# Mutating a minibinder against a HEPN domain protein

The target was a HEPN domain-containing protein from an Acidobacteriota bacterium, possibly a single domain of it: MKKLKPQKVDWAQIERFLQSAEKKLASAQKILAFDEEACLQQAYEAMLKASLGFMFSHGFRARSQPGHHIAIIEFVRARIDKKHFGLLTMFDRLRRKRNMALYDDTGFVSRHDAEHALESARRLIEVIRTDVNARKP

The starting design was an 83-residue helical minibinder: SIKEILEAMKAIAEKYKAGIASSGDIATAKRLIRQGLKAFDEALAKGEEIDEDDEEVDLFYHVVQEADDPDDSVILEVVAKLN

Structure prediction before any mutation:
């Protein structure tokens, strides 16, 4: 029951994922003024991209199977400083909220929810970028 | 389907490796990447098993995630990672 597979560390691939995450975060910030739900979804995608880059930097990839987002979140939680665990709790909360929206969920996304998602994504991406940069050859 | 999109992208990857990929292939690759991202997102959100333990599908998932960058100069290089 492996949700992860070993893979060769490819720093160009890792950099593309981190840059994509940073670009999605910037886009989410712009979207906030127009669409809180889309902002939250884009912030979640940014967190996911950064976390995939983090996973690749440790020599693993996620399997394309149900629950793989959960496996990605737990991979990061197991390997970062405990002071950042609140960010992973929020990441998992956003995962559940996004899944509800994909099933025509009528749940309201407040401005506060979207701003919290943005701030959490910004902080997680910074933590991951700092960690990856410190280990990059 | 995910497999159909994968096979179409593999054809583009072969053209790139053979040095005959065109700007039309870049446009096709961008469309297939968008379709792949949507297909994976929908299937995984529903809890569907996309494919059993298919290494090629796992690779494809990561290729479309990596090629979600709008830079045309990188798209075919990333697509070429499909074998």
């Amino acid at each position: 029951m492996k949700k992860l597979k070993p893979q060769k560390v490819d720093w160009a691939q890792i950099e593309r994922f981190l840059q994509s995450a940073e670009k999605k975060l910037a886009s989410a910030q712009k979207i906030l003024a127009f669409d809180e739900e889309a902002c939250l979804q884009q912030a979640y995608e940014a967190m996911l991209k950064a976390s995939l880059g983090f996973m690749f930097s440790h020599g693993f990839r996620a399997r394309s199977q149900p629950g793989h987002h959960i496996a990605i979140i737990e991979f990061v939680r197991a390997r970062i400083d405990k002071k950042h665990f609140g960010l992973l709790t929020m990441f998992d909360r956003l995962r559940r909220k996004r899944n509800m929206a994909l099933y025509d969920d009528t749940g309201f996304v407040s401005r506060h929810d979207a701003e919290h998602a943005l701030e959490s994504a910004r902080r997680l991406i910074e933590v991951i970028r700092t960690d990856v940069n410190a280990r990059k050859p | 389907s995910i497999k159909e999109i994968l096979e179409a992208m593999k054809a583009i990857a072969e053209k790139y490796k053979a040095g005959i990929a065109s700007s039309g292939d870049i446009a096709t690759a961008k469309r297939l990447i968008r379709q792949g991202l949507k297909a994976f997102d929908e299937a995984l959100a529903k809890g569907e098993e996309i494919d059993e333990d298919d290494e090629e599908v796992d690779l494809f998932y990561h290729v479309v995630q990596e090629a979600d960058d709008p830079d045309d100069s990188v798209i075919l290089e990333v697509v070429a990672k499909l074998n």

The site on the target was strongly basic. Its helices presented R16, K24 and K49 along with the hydrophobic F17, L52 and F56. A loop from R61 to G67 led into a helix beginning at H68 and H69, and another helical stretch supplied R95, R98, N99 and Y103. The binder met this surface with helices 2, 3 and 4 and the loops between them.

Structures and outcomes were computed, not measured, with each variant judged by how a structure prediction model scored its interface. Each was made from, and compared with, the best design up to that point, called the reference. All mutations were in the binder, and target residues are identified as such below.

## 1. E66K

E66K, in helix 3, scored below the starting design. The glutamate had lain against target Q13, R16 and F17 and formed a salt bridge with the arginine, whereas the variant could not be docked with confidence. Lysine probably replaced that attraction with repulsion.

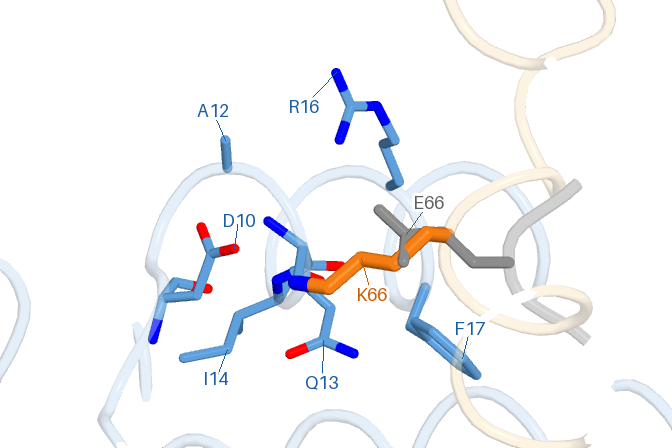
E66K laid onto the earlier pose near target Q13, R16 and F17, with the old side chain gray, the new one orange and target residues blue. The close-ups each come from a single predicted structure, whose polar contacts are dashed; a bond that most other predictions lack is treated as absent in the text.

## 2. A45K and E66H

Pairing A45K in helix 2 with E66H gave a predicted loss. The A45 backbone had hydrogen-bonded to target Y103, and the variant's placement was too uncertain to show new contacts. A mostly neutral histidine would be a poor substitute for glutamate beside target R16, although either mutation could have been responsible.

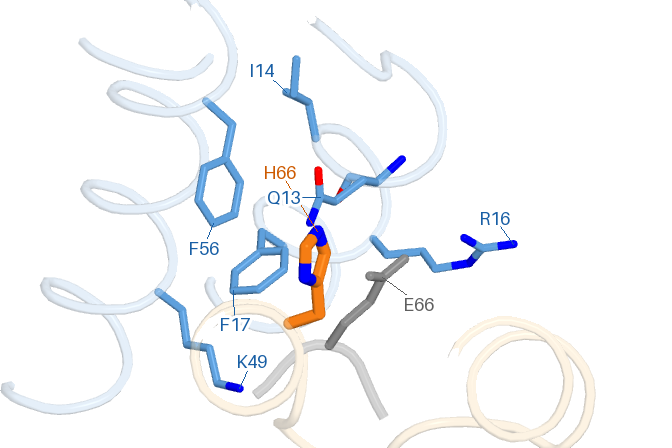
E66H laid onto the earlier pose, with target Q13, R16, F17 and F56.

## 3. V74I

V74I, in helix 4, scored level with the reference and was not kept. Valine had rested against target R16, while isoleucine only grazed it despite its extra carbon. Small gains and losses of contact elsewhere apparently balanced out.

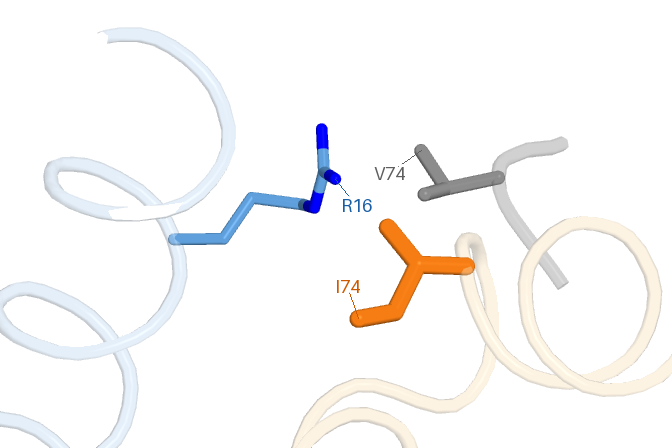
V74I beside target R16.

## 4. L44I, D54S and E66K

The variant carrying L44I, D54S and E66K was inferior by the score. In helix 2, L44 had leaned on target Q65, P66 and H68, and the loop residue D54 had just reached target R63. No reliable arrangement emerged for the variant. E66K had already lowered the score alone, so the other two mutations could not be judged.

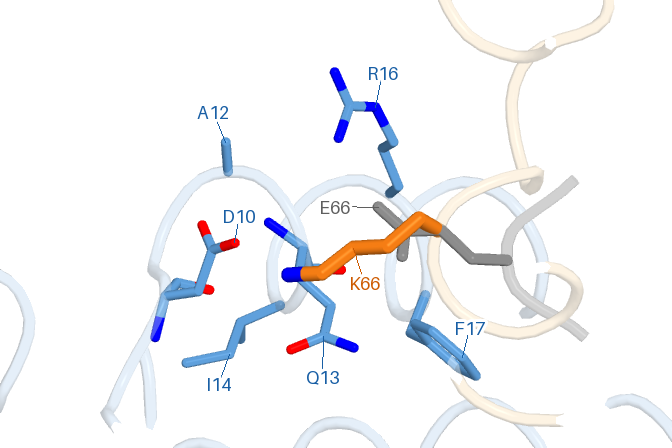
E66K overlaid on the earlier pose among target D10, Q13, R16 and F17.

## 5. I50E, H62N and P70Q

Together, I50E, H62N and P70Q produced a large predicted gain, and this variant became the reference. In the loop after helix 3, P70 had made no lasting contact, but glutamine lay along target R16 and hydrogen-bonded to its backbone. Within helix 3, N62 kept the histidine's contact with target F56 and its bond to the target A62 backbone, while giving up packing on target R61.

E50 found no stable partner, though it replaced a barely engaged hydrophobic loop residue with a charge suited to a basic site. The new Q70 contacts offered a plausible explanation, but no mutation was tested alone.

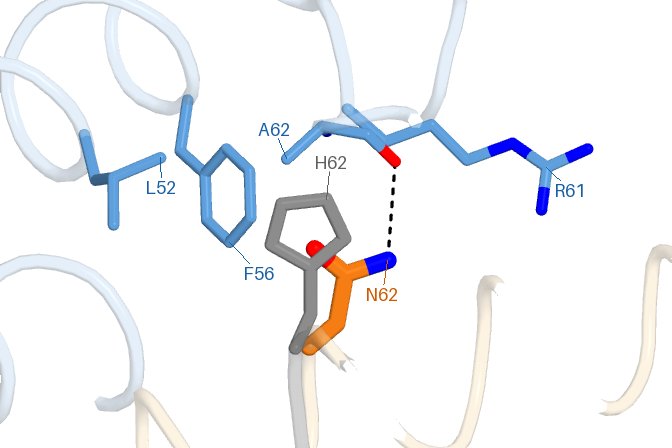
H62N with target L52, F56, R61 and A62.

## 6. E48I, E66N and Q70Y

With E48I, E66N and Q70Y, the design scored far below the reference. The loop residue E48 had only brushed target P66, but E66 and Q70 had both held target R16, and the variant had no dependable pose. Asparagine is shorter than glutamate and uncharged, while tyrosine is much bulkier than glutamine. Disturbing two partners of the same arginine was a likely cause.

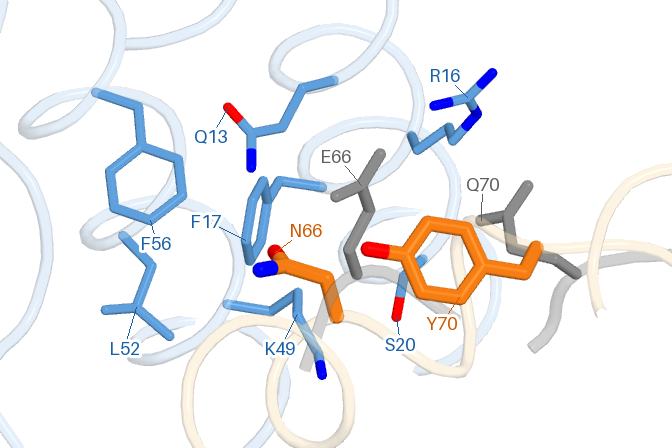
E66N and Q70Y laid onto the earlier pose near target Q13, R16, F17 and S20.

## 7. L44G and G47E

L44G with G47E was superior by the score, and both were carried forward. Leucine had packed against target Q65 and H68. With glycine there, the end of helix 2 bonded to the target main chain to main chain: G44 to target H68 and H69, and A43 to target G67. Removing the side chain seemed to allow a closer approach.

In the following loop, G47 had scarcely met target P66, whereas E47 formed a salt bridge with target R95 and a hydrogen bond with target N99. The A45 backbone also bonded to that asparagine. Either mutation, or both, could have supplied the gain.

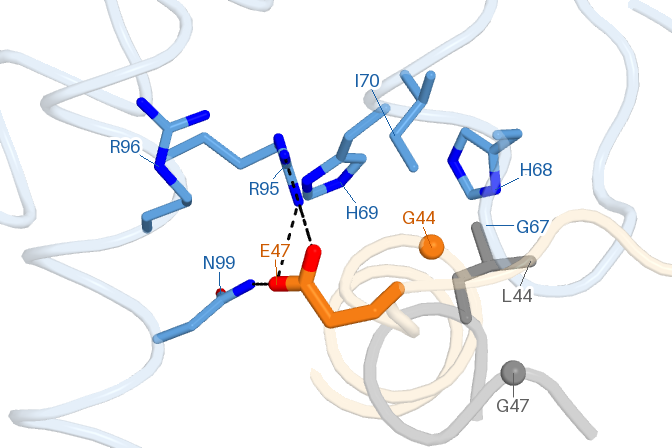
L44G and G47E with target G67, H68, H69, R95 and N99.

## 8. E48L

E48L left the score essentially unchanged, so the reference stood. Leucine settled onto target G67 and I70, which glutamate had only skimmed, but neighbouring E47 lost its bonds to target R95 and N99. The added packing may simply have offset the lost polar contacts.

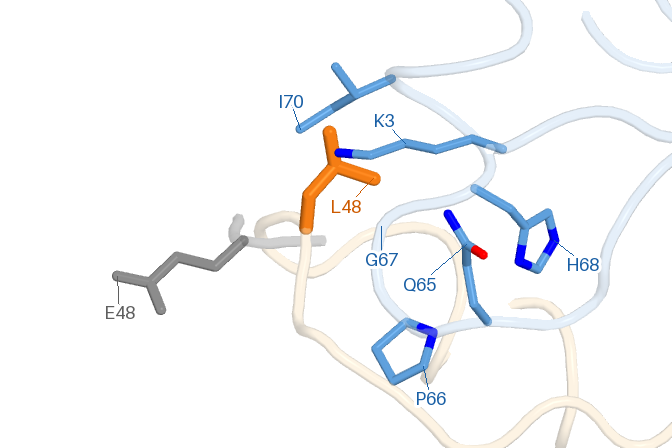
E48L beside target P66, G67 and I70.

## 9. Q65H, Q70A and S73D

Q65H, Q70A and S73D brought a large predicted loss. In helix 3, H65 reproduced the glutamine's packing on target F17 and L52 and its hydrogen bonds to target K49. Position 73, in helix 4, had no persistent contact before or after. The clearest change was that A70 no longer held target R16, which suggested a role for Q70 without isolating it.

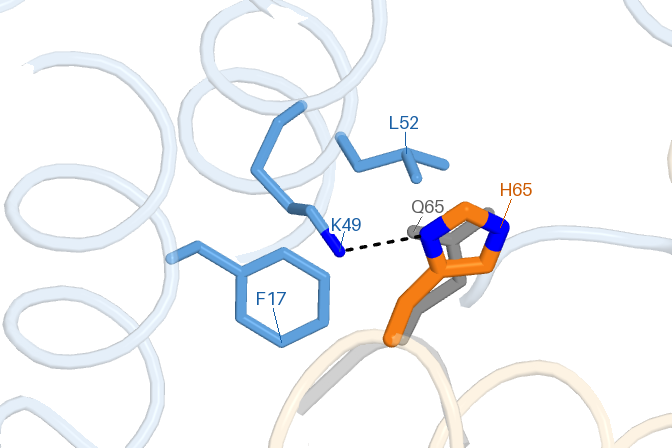
Q65H among target F17, K49 and L52.

## 10. D58H

D58H, in helix 3, scored below the reference. Aspartate had formed a salt bridge with target R63 and hydrogen bonds with the side chain and backbone of target S64. Histidine still bonded to both residues but lacked the negative charge, and the main-chain bonds from binder A43 and G44 disappeared. The small acid may have helped hold the target loop in register with helix 2.

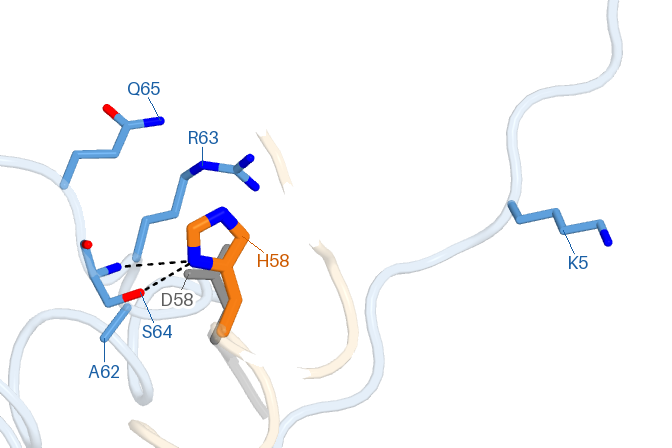
D58H with target A62, R63, S64 and Q65.

## 11. E47V

The single mutation E47V was inferior by the score. Valine made only glancing contact with target I70 and R95, where glutamate had bonded to target R95 and N99. A short, nonpolar side chain could replace neither interaction, which probably explained the drop.

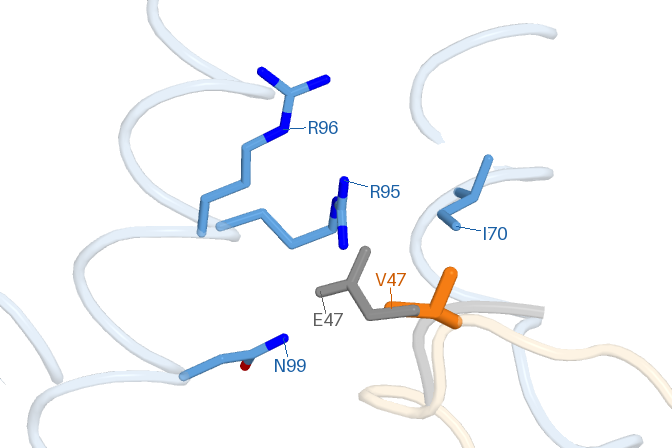
E47V near target I70, R95 and N99.

## 12. G44D, E50L and Q65L

Combining G44D, E50L and Q65L led to a predicted loss. D44 made its own hydrogen bonds to the backbone of target G67, H68 and H69, but the main-chain pairing was gone. L50 lost the backbone bond to target P66 that E50 had by then acquired. L65 still packed on target F17 and L52, without the side-chain bond to target K49. Any of these changes could have contributed.

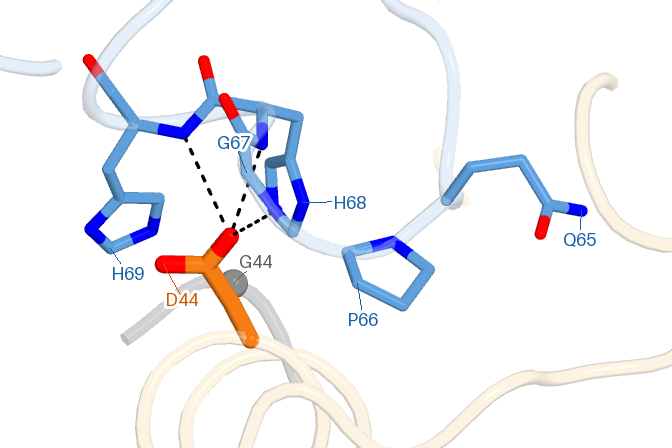
G44D against target G67, H68 and H69.

## 13. E77L and K81M

E77L and K81M, both in helix 4, scored far below the reference. Position 77 had no regular target contact in either form, and methionine removed a positive charge from near target R16, which might have been expected to help. Farther away, E47 lost its bond to target N99 and E55 its salt bridge to target R61. The local contacts did not explain so large a drop.

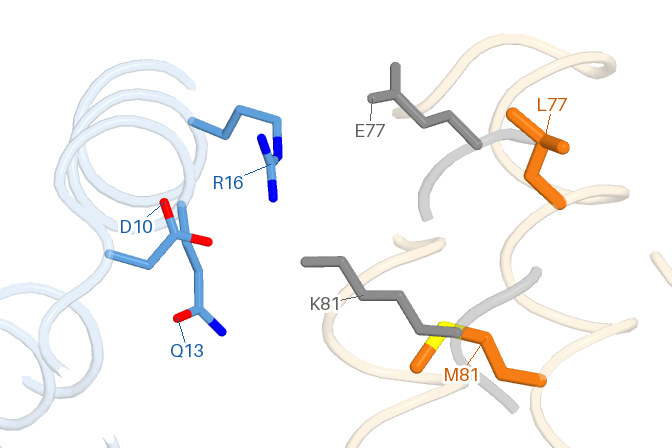
K81M and E77L with target D10, Q13 and R16.

## 14. G44Y

On its own, G44Y gave a predicted loss. Tyrosine packed broadly on target S64, Q65, P66, H68 and H69 and made hydrogen bonds of its own. However, the main-chain pairing of binder residues 43 and 44 was lost, as was the bond from A45 to target N99. Close backbone approach appeared to be worth more here than extensive side-chain contact.

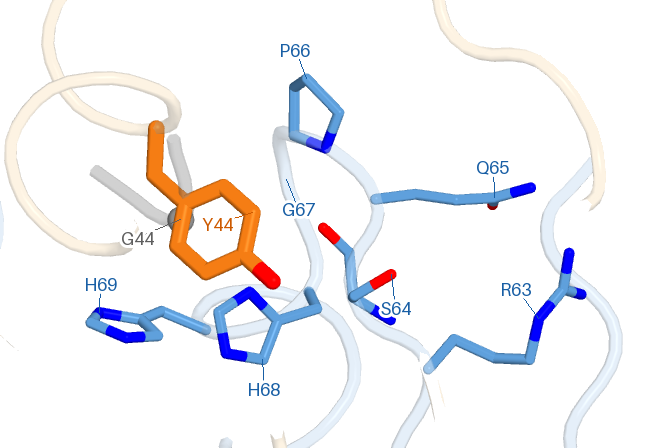
G44Y beside the target segment from R63 to H69.

## 15. G44E and D69E

The G44E and D69E variant was far inferior by the score. E44 bonded to target G67, H68 and H69, yet it too displaced the main-chain pairing. In the loop after helix 3, E69 kept the salt bridge to target K24 but lost the aspartate's hydrogen bond to target S20. Both mutations added length where a close fit may have mattered, and their effects could not be separated.

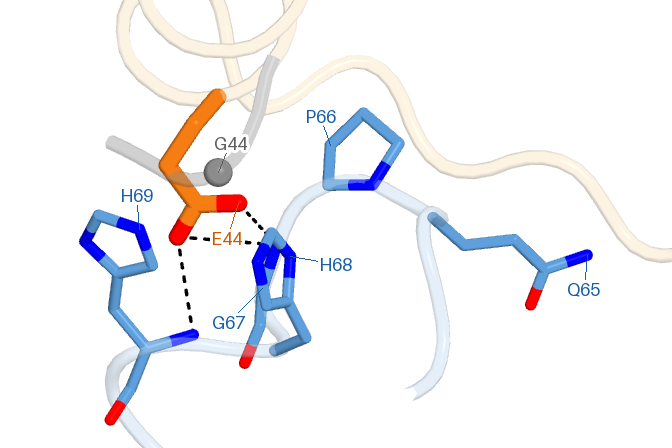
G44E with target P66, G67, H68 and H69.

## 16. D41L

D41L, in helix 2, came in below the reference. The aspartate's salt bridge to target R98 gave way to leucine packing on target E45 and H69. Binder F40 gained contacts with target L48 and L52, while G44 lost its bond to target H68. The extra hydrophobic contact apparently did not make up for the lost polar interactions.

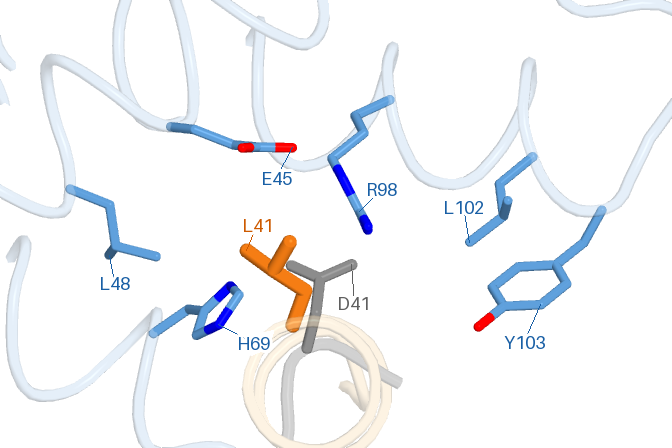
D41L among target E45, L48, H69 and R98.

## 17. G44L, E50I and N62H

G44L, E50I and N62H restored three starting residues, at a predicted loss. L44 returned to side-chain packing on target S64, Q65 and H68 in place of the main-chain bonds. I50 lost the backbone bond to target P66, and H62 regained contact with target R61. The result fitted a preference for glycine at 44, although the other reversions may have shared in it.

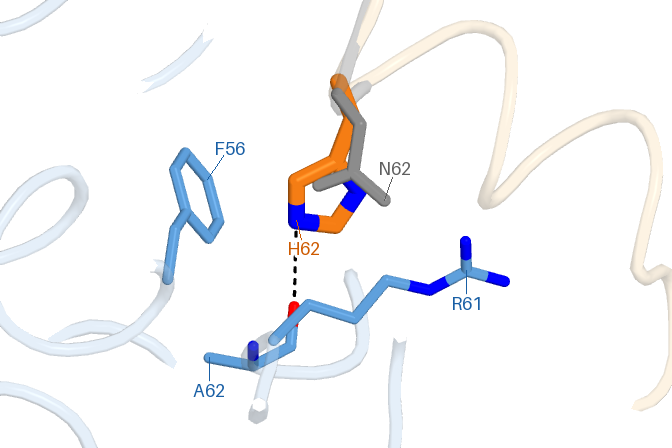
N62H beside target F56, R61 and A62.

## 18. K46Y

K46Y, in the loop just after helix 2, scored above the reference and was kept. Both lysine and tyrosine lay against target P66, so no change of partner accounted for the gain. Aromatic rings often pack well on proline, and shedding a positive charge may have suited this basic surface, but both reasons remained inferences.

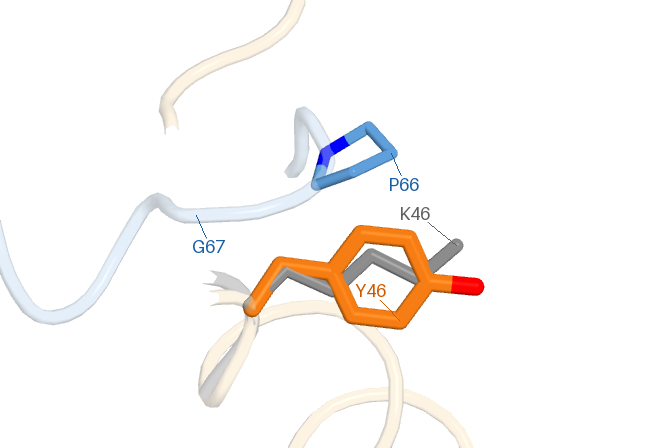
K46Y with target P66 and G67.

## The final design and what the predictions favored

Variant 18 was the best overall and scored far above the start, with a confidently predicted interface. It carried L44G, K46Y, G47E, I50E, H62N and P70Q.

Its sequence was: SIKEILEAMKAIAEKYKAGIASSGDIATAKRLIRQGLKAFDEAGAYEEEEDEDDEEVDLFYNVVQEADDQDDSVILEVVAKLN

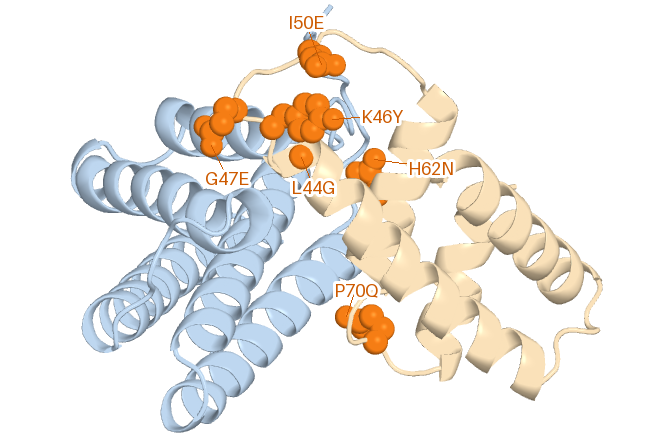
The whole final complex, with the target pale blue, the binder pale orange and side chains that differ from the start shown as orange spheres.

The predictions favored a binder that met the target's basic residues with well-placed acids. Single mutations supported D41 opposite target R98, E47 opposite target R95, D58 opposite target R63 and E66 opposite target R16. No variant that replaced E66 docked confidently. Binder D53, E55 and D68 added salt bridges, and Y61 packed along the target loop, but these were never varied.

At the end of helix 2, the models preferred glycine at 44, which left room for backbone pairing with target G67 to H69, and tyrosine over lysine at 46, against target P66. Glutamine at 70, bonding to the target R16 backbone, was favored along with E50 and N62, though only in combination. Binder Q65 joined packing on target F17 and L52 with hydrogen bonds to target K49.

The predictions argued against adding a side chain at 44, reversing the charge at 66, or trading the paired acids for neutral or hydrophobic residues, even when that added packing. They also disfavored making positions 77 and 81 hydrophobic together, for reasons the contacts left unclear.